The target was the bacterial ATP-dependent Clp protease adapter protein ClpS.

Target sequence: MSSCTSCEVKDQTNTAQLPEWGKRYKVILLNDDVTTMDFVVMILLDVFLKSFDDAVELMFQIHYEGMGIAGVYVKEIAEAKQEQVRQLAAAAGFPLRCTLMQE

Starting nanobody, numbered sequentially along the chain: QVQLVESGGGLVQAGDSLTLSCAASGRTSNIKAMGWFRQHPGKEREFVASITWRGGNTYYADSVKGRFTISRDDVKNMVYLQMNSLKPEDTAVYYCAAFEFSRPGRFVPFYAYWGQGTQVTVSS

The predicted pose of the binder on its target:
Amino acid sequence: MSSCTSCEVKDQTNTAQLPEWGKRYKVILLNDDVTTMDFVVMILLDVFLKSFDDAVELMFQIHYEGMGIAGVYVKEIAEAKQEQVRQLAAAAGFPLRCTLMQE
Amino acid sequence: QVQLVESGGGLVQAGDSLTLSCAASGRTSNIKAMGWFRQHPGKEREFVASITWRGGNTYYADSVKGRFTISRDDVKNMVYLQMNSLKPEDTAVYYCAAFEFSRPGRFVPFYAYWGQGTQVTVSS
């Protein structure tokens, strides 16, 4: 039986074919007109463990482009990060939005 | 502890080009971005363009995209705004800004420094 082995290998490496525990999600921060720049930097440092310089750069991207990818994680971790951002933003009184998108 | 000095403003005709310069001096090591803002008579300052220092990423207001270009010389701590195809609605006082972020402890102090402004007037 002749099979397209290279086709099957490509199919097996497609993220859409991964088991649920292997699928990854982008954690996205959205810009708004209320949340302060220093708060966004602190979120990127404390929740997403970015280096200081990377956090500042990503904060500027979010501010000027409207969104930025804060990290990519398996579903349970991505959901935990999303919830952590929600709780911290609510405690600080900011409307910062955090969404998930399958990679 | 950062001083900003703008130069290059003036009176030009619609369609002309003009280059603004901003020199930063003092304790500049924690400056993470610099940019240009402008203020039309009777209005609030509005964003024009910015450039980040580490990544060199540039951002523009929609009203100036394709006409203005921000650039930098990080050895001289200079930022430039090349303004092409100028229009009467570009008439404003242009301010250089510098944004400082540091992390001396757990918190992230943020400071914005502003120049004194330079007048740009575009006549019809």

All structures and outcomes here were computed, and none came from a binding experiment.

The first mutant combined R54H, Y59H, V108S and F110V, and it scored far below the starting design. In that design, CDR2's R54 formed a salt bridge with target D54, and Y59 lay against target F60, Q61, Y64 and E65. In CDR3, V108 met target V41, M42 and F52, while F110 covered target M37. The mutant could not be placed reliably on ClpS. Losing a charge pair and hydrophobic surface together may have been too much, but no single substitution could be blamed.

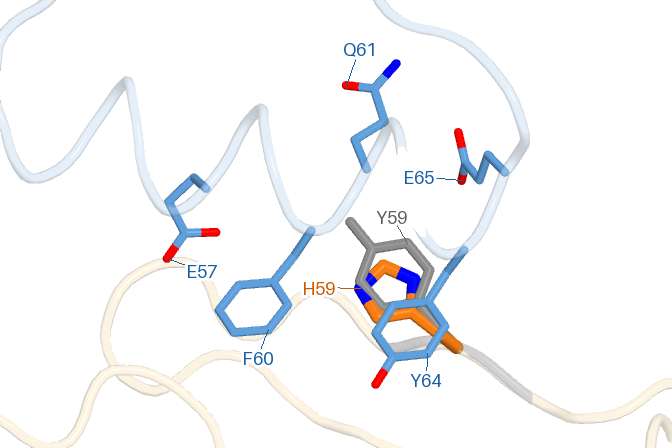
Y59H laid onto the earlier pose near target E57, F60, Q61, Y64 and E65, with the old side chain gray, the new one orange and target residues blue. Here and below, any dashes link polar atoms that lie close in one sampled model; the discussion ignores those that don't recur across predictions.

For G55R with F101M, the predicted effect was positive. The binder's glycine had offered a backbone hydrogen bond to target E57; arginine kept it, leaned against E57 and added a salt bridge to target D54. In CDR3, F101 had touched target M37, V41, V56, M59 and F60, whereas the flexible methionine lay against D38, V41 and F52. The surrounding loop shifted too: F99 reached target M59, and P104 took over target L45 and F52 from R103, which also lost its salt bridge to target D46. Either substitution could have supplied the gain, and both entered the baseline.

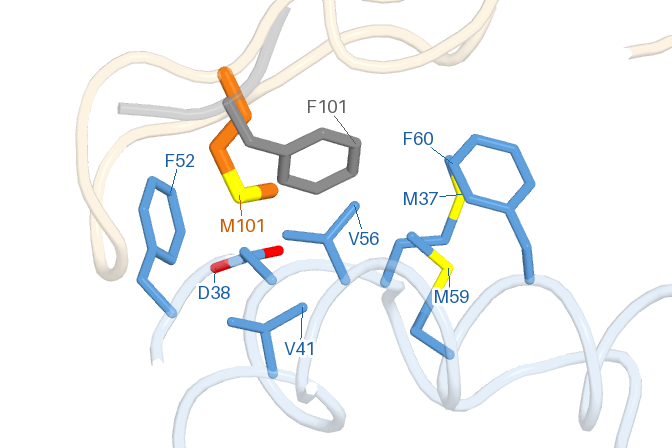
F101M with target M37, D38, V41, F52, V56, M59 and F60.

Y111G ranked far lower than the new baseline. This CDR3 tyrosine only grazed target F60 and Y64, yet the glycine mutant had no dependable binding mode. Such light contact did not explain the drop. The ring may have supported the loop's shape, which glycine would tend to loosen.

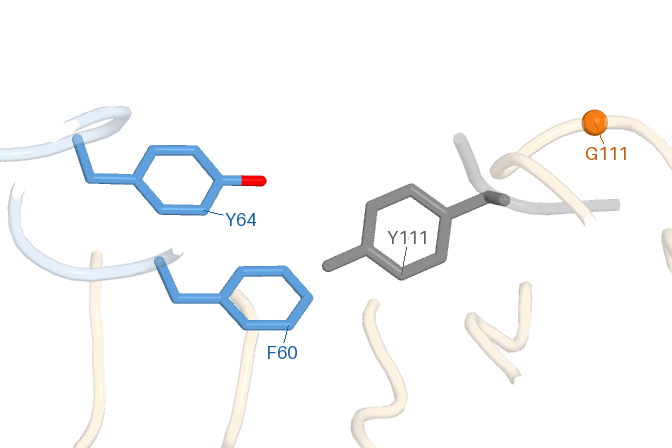
Y111G laid onto the earlier pose, with target F60 and Y64.

M101L was expected to reduce affinity sharply. Methionine had rested against target D38, V41 and F52, and with leucine the complex could not be modelled with confidence. The two are similar in size and both are hydrophobic, so the position of leucine's branch may have suited this site poorly.

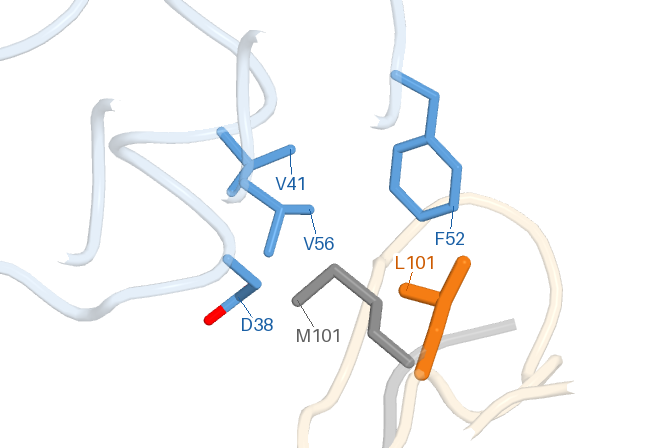
M101L laid onto the earlier pose, with target D38, V41, F52 and V56.

The pair T52G and S102N was far inferior by the score. CDR2's T52 had hydrogen-bonded to target E57 and nestled against E57 and F60, while glycine retained only a faint contact with E57. At binder position 102, serine and asparagine alike just skimmed target F52. The missing threonine side chain was therefore the likelier cause, though the substitutions were not separated.

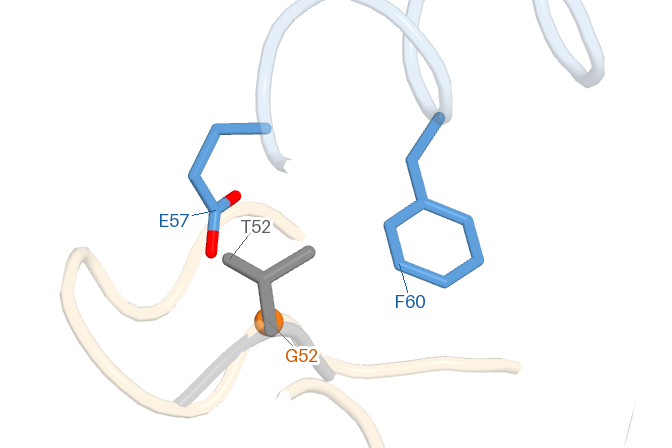
T52G with target E57 and F60.

Combining R54K, R55H, F99M and V108W had a strongly negative predicted effect. In the baseline, the binder's R54 now paired with target D53 and R55 with target D54. F99 sat against target M59 and F60, and V108 had no persistent partner. No trustworthy complex emerged for the mutant, so the cost could not be divided among the altered basic residues, the lost ring and the added bulk.

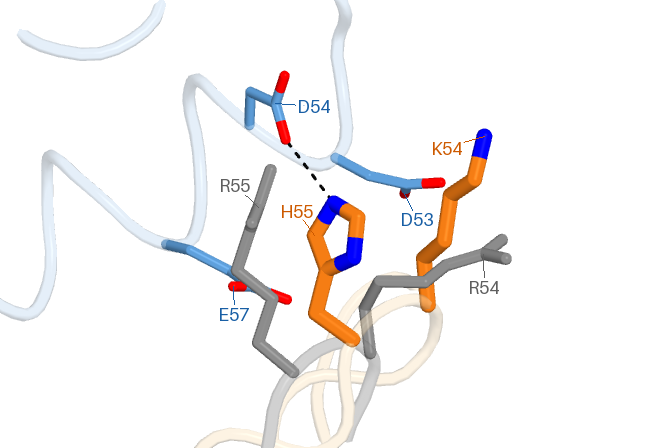
R54K and R55H with target D53, D54 and E57.

M101W also scored far below the baseline. Methionine's contacts with target D38, V41 and F52 gave way to an uncertain placement of the whole nanobody. The large, rigid indole may not have fitted, although size could not be the whole story at a position where leucine had also fared badly.

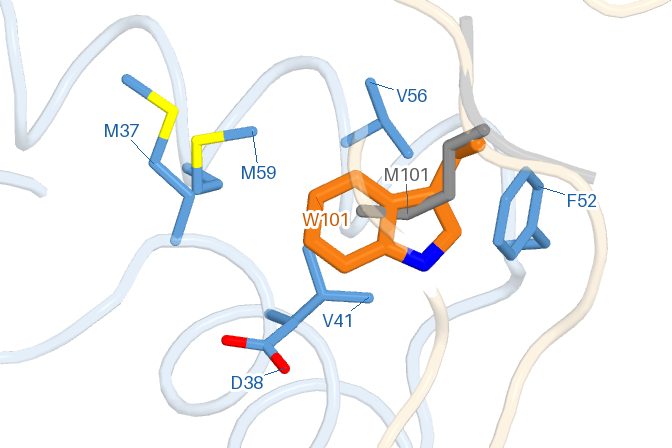
M101W with target M37, D38, V41, F52, V56 and M59.

R55S left the ranking essentially unchanged, and arginine stayed. Serine kept the backbone hydrogen bond to target E57 but gave up the salt bridge to target D54. Elsewhere, binder F99, M101 and F110 lost touch with target M59, D38 and F60, respectively. The salt bridge thus appeared dispensable, perhaps because water competes well for charged groups at a protein's surface.

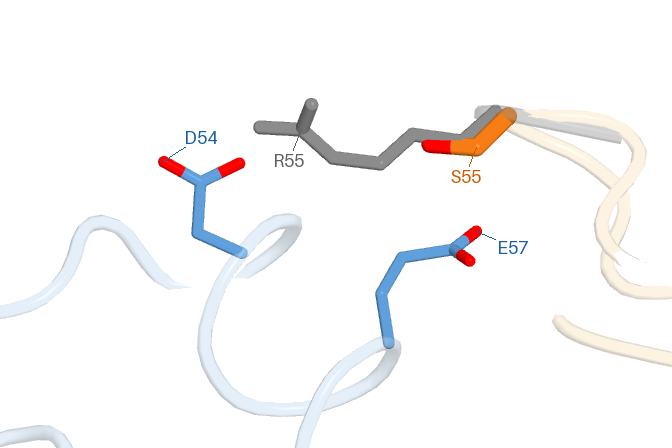
R55S with target D54 and E57.

With K32Y, the mutant ranked far lower. This CDR1 lysine did two jobs, laying its hydrocarbon stem against target F52 and V56 and pairing its amine with target D53. Tyrosine gave no reliable complex. It could supply nonpolar surface, but its rigid, neutral ring probably could not reproduce lysine's combination of reach and charge.

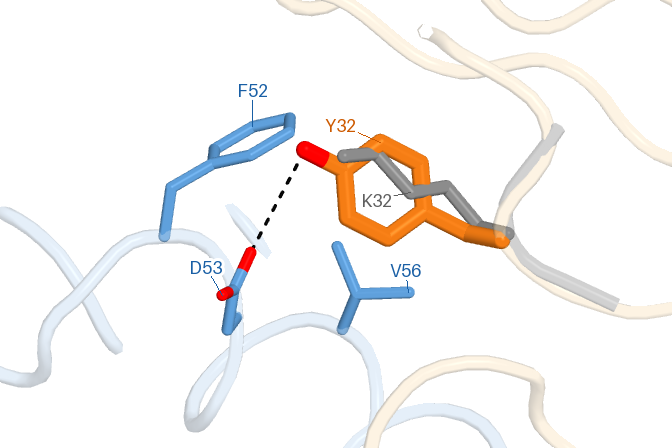
K32Y with target F52, D53 and V56.

The predicted effect of F99H was strongly negative. The CDR3 phenylalanine had rested on target M59 and F60, and the histidine mutant's position on ClpS was unresolved. A smaller, more polar ring was plausibly a poor partner for those greasy side chains, or a poor support for the loop itself.

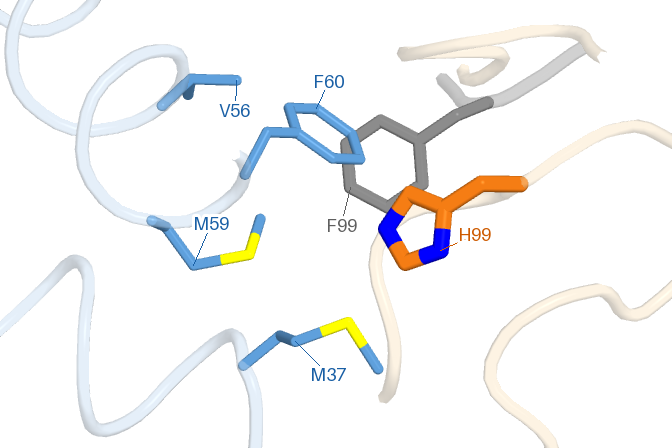
F99H with target M37, V56, M59 and F60.

R54S was expected to enhance affinity, and it joined the baseline. Serine gave up arginine's salt bridge to target D53, but still touched that residue, kept the backbone hydrogen bond to target E57 and gained close contact with E57. Since binder K32 already paired with D53, the arginine may have been redundant. A short side chain may also have let CDR2 settle against the helix more easily.

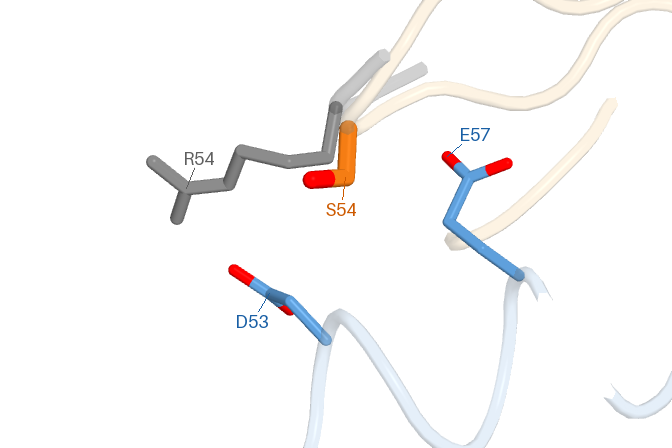
R54S with target D53 and E57.

A mutant carrying T52G, Y59F, R106K and F107D was far inferior by the score. It removed the threonine that engaged target E57 and F60, along with the hydroxyl of the tyrosine spanning target F60, Q61, Y64 and E65. In CDR3, R106 had only brushed target D38, and F107 had leaned on target T36. No credible binding mode was found. T52G had appeared in a poor mutant before, but putting aspartate near an already acidic surface could also have hurt.

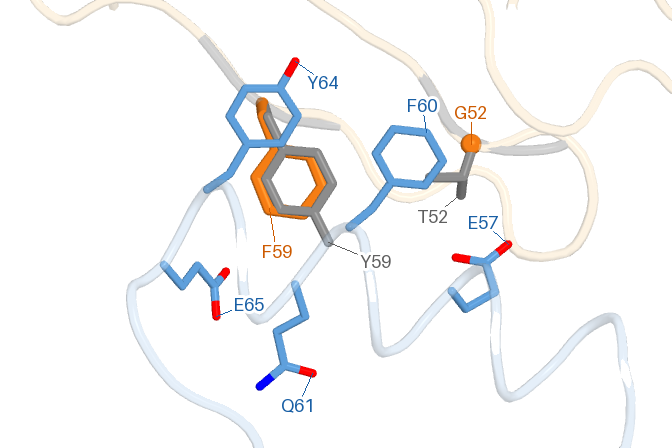
Y59F and T52G laid onto the earlier pose, with target E57, F60, Q61, Y64 and E65.

R55W with R106I scored about level with the baseline and was not kept. Tryptophan replaced the salt bridge to target D54 with a hydrogen bond, spread across target D54, E57 and L58, and preserved the backbone bond to E57. Binder residue 106 went from glancing contact with target D38 to equally light contact with M42. Meanwhile, binder S54 lost target D53 and N57 lost its hydrogen bond to target E57. Gains and losses may have cancelled, and position 55 again looked tolerant.

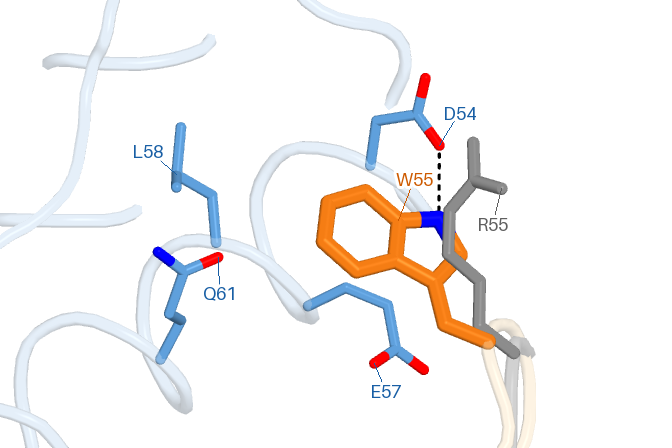
R55W with target D54, E57, L58 and Q61.

The CDR3 set M101I, P104G, P109E and F110L ranked higher and became the baseline. Isoleucine exchanged methionine's contacts with target D38 and V41 for V56 and F60 while keeping F52, which gave it wholly hydrophobic partners. L110 held on to target M37 but not to H63 and Y64, which phenylalanine had reached. G104 let go of target L45 and F52, and position 109 made no lasting contact before or after.

Around these substitutions, binder R103 regained target L45 and its salt bridge to D46, V108 met target D38, and F99 left target M59. Removing two prolines may have let the loop rearrange, but the gain belonged to the set as a whole. The contacts did not reveal why isoleucine worked in this company when leucine alone had not.

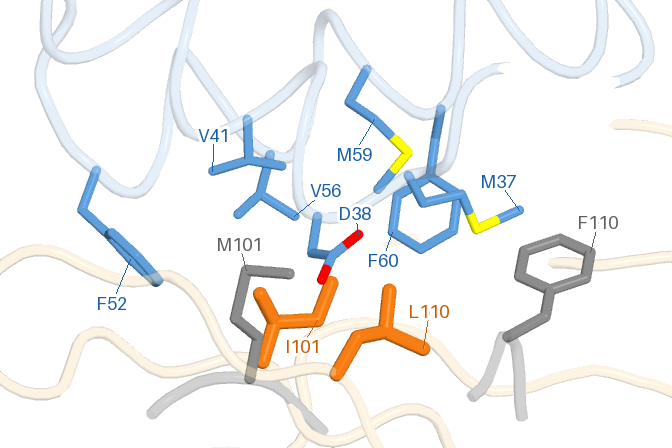
M101I and F110L with target M37, D38, V41, F52, V56, M59 and F60.

T52E was expected to reduce affinity greatly. It replaced threonine's hydrogen bond to target E57 with a like charge beside that glutamate, and the contact with target F60 disappeared. Binder S54 also lost its hold on target D53 and E57, including its backbone bond. A new salt bridge from R55 to E57 evidently did not compensate, and repulsion was a likely contributor.

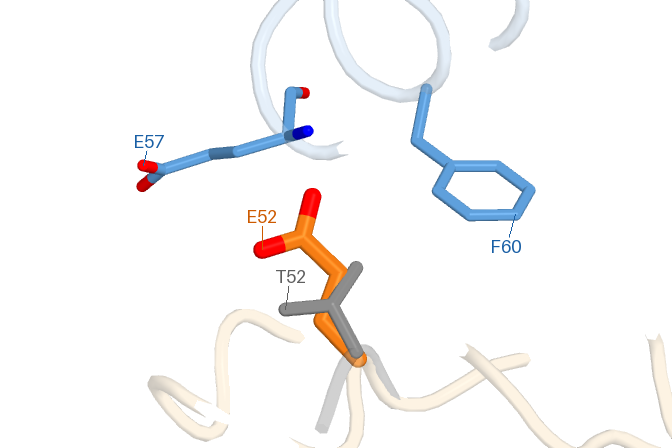
T52E with target E57 and F60.

T52H likewise ranked far lower, with no well-defined complex. Histidine can donate a hydrogen bond, but its ring probably could not fit where threonine met target E57 and F60. Together with the glycine and glutamate mutants, this suggested a need for a compact side chain offering both a donor and some nonpolar surface.

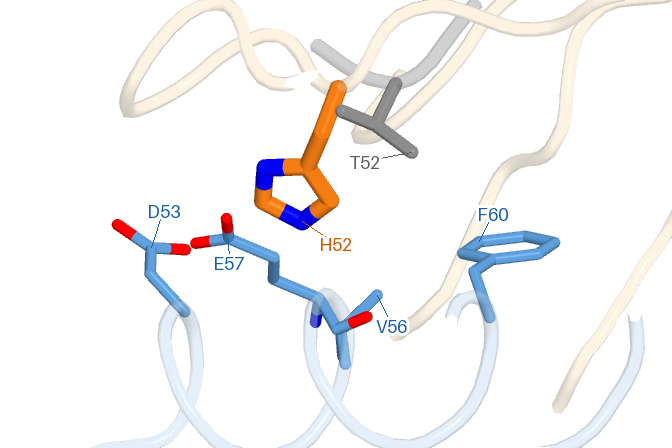
T52H with target D53, V56, E57 and F60.

The best design carried R54S, G55R, M101I (originally F101), P104G, P109E and F110L, and it ranked far above the start, with a confidently modelled interface.

Final sequence: QVQLVESGGGLVQAGDSLTLSCAASGRTSNIKAMGWFRQHPGKEREFVASITWSRGNTYYADSVKGRFTISRDDVKNMVYLQMNSLKPEDTAVYYCAAFEISRGGRFVELYAYWGQGTQVTVSS

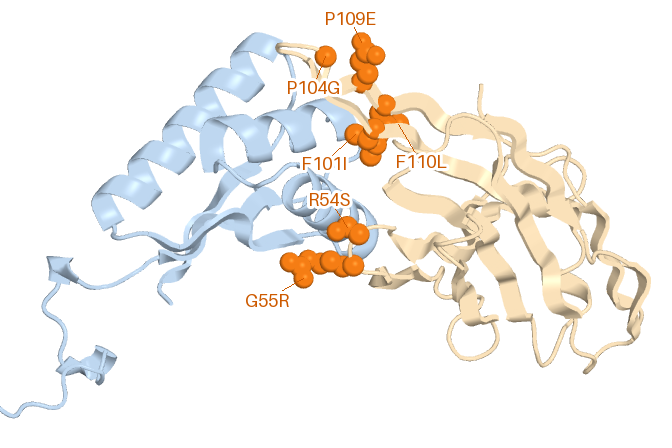
The final complex, with the target pale blue, the binder pale orange and side chains that differ from the start as orange spheres.

Overall, the predictions favored a binder that matched both the acidic and the hydrophobic parts of this helical surface. Target E57 anchored CDR2, accepting hydrogen bonds from T52, N57 and the backbone at 54 and 55. Binder position 52 did best as threonine and 54 did better as serine than arginine, while 55 tolerated very different side chains. Long basic residues, K32 and R103, paired with target D53 and D46 while touching nearby nonpolar groups.

The hydrophobic face of ClpS was covered by binder I101 at F52, V56 and F60, by V108 at V41 and M42, and by L110 at M37, with binder F47 and Y59 against target Y64. Position 101 favored methionine or isoleucine in the combinations tried, and F99 and Y111 were best left alone. The substitutions to avoid were an acid or a bulky ring at binder position 52, tyrosine at 32, and leucine or tryptophan as a lone replacement for M101.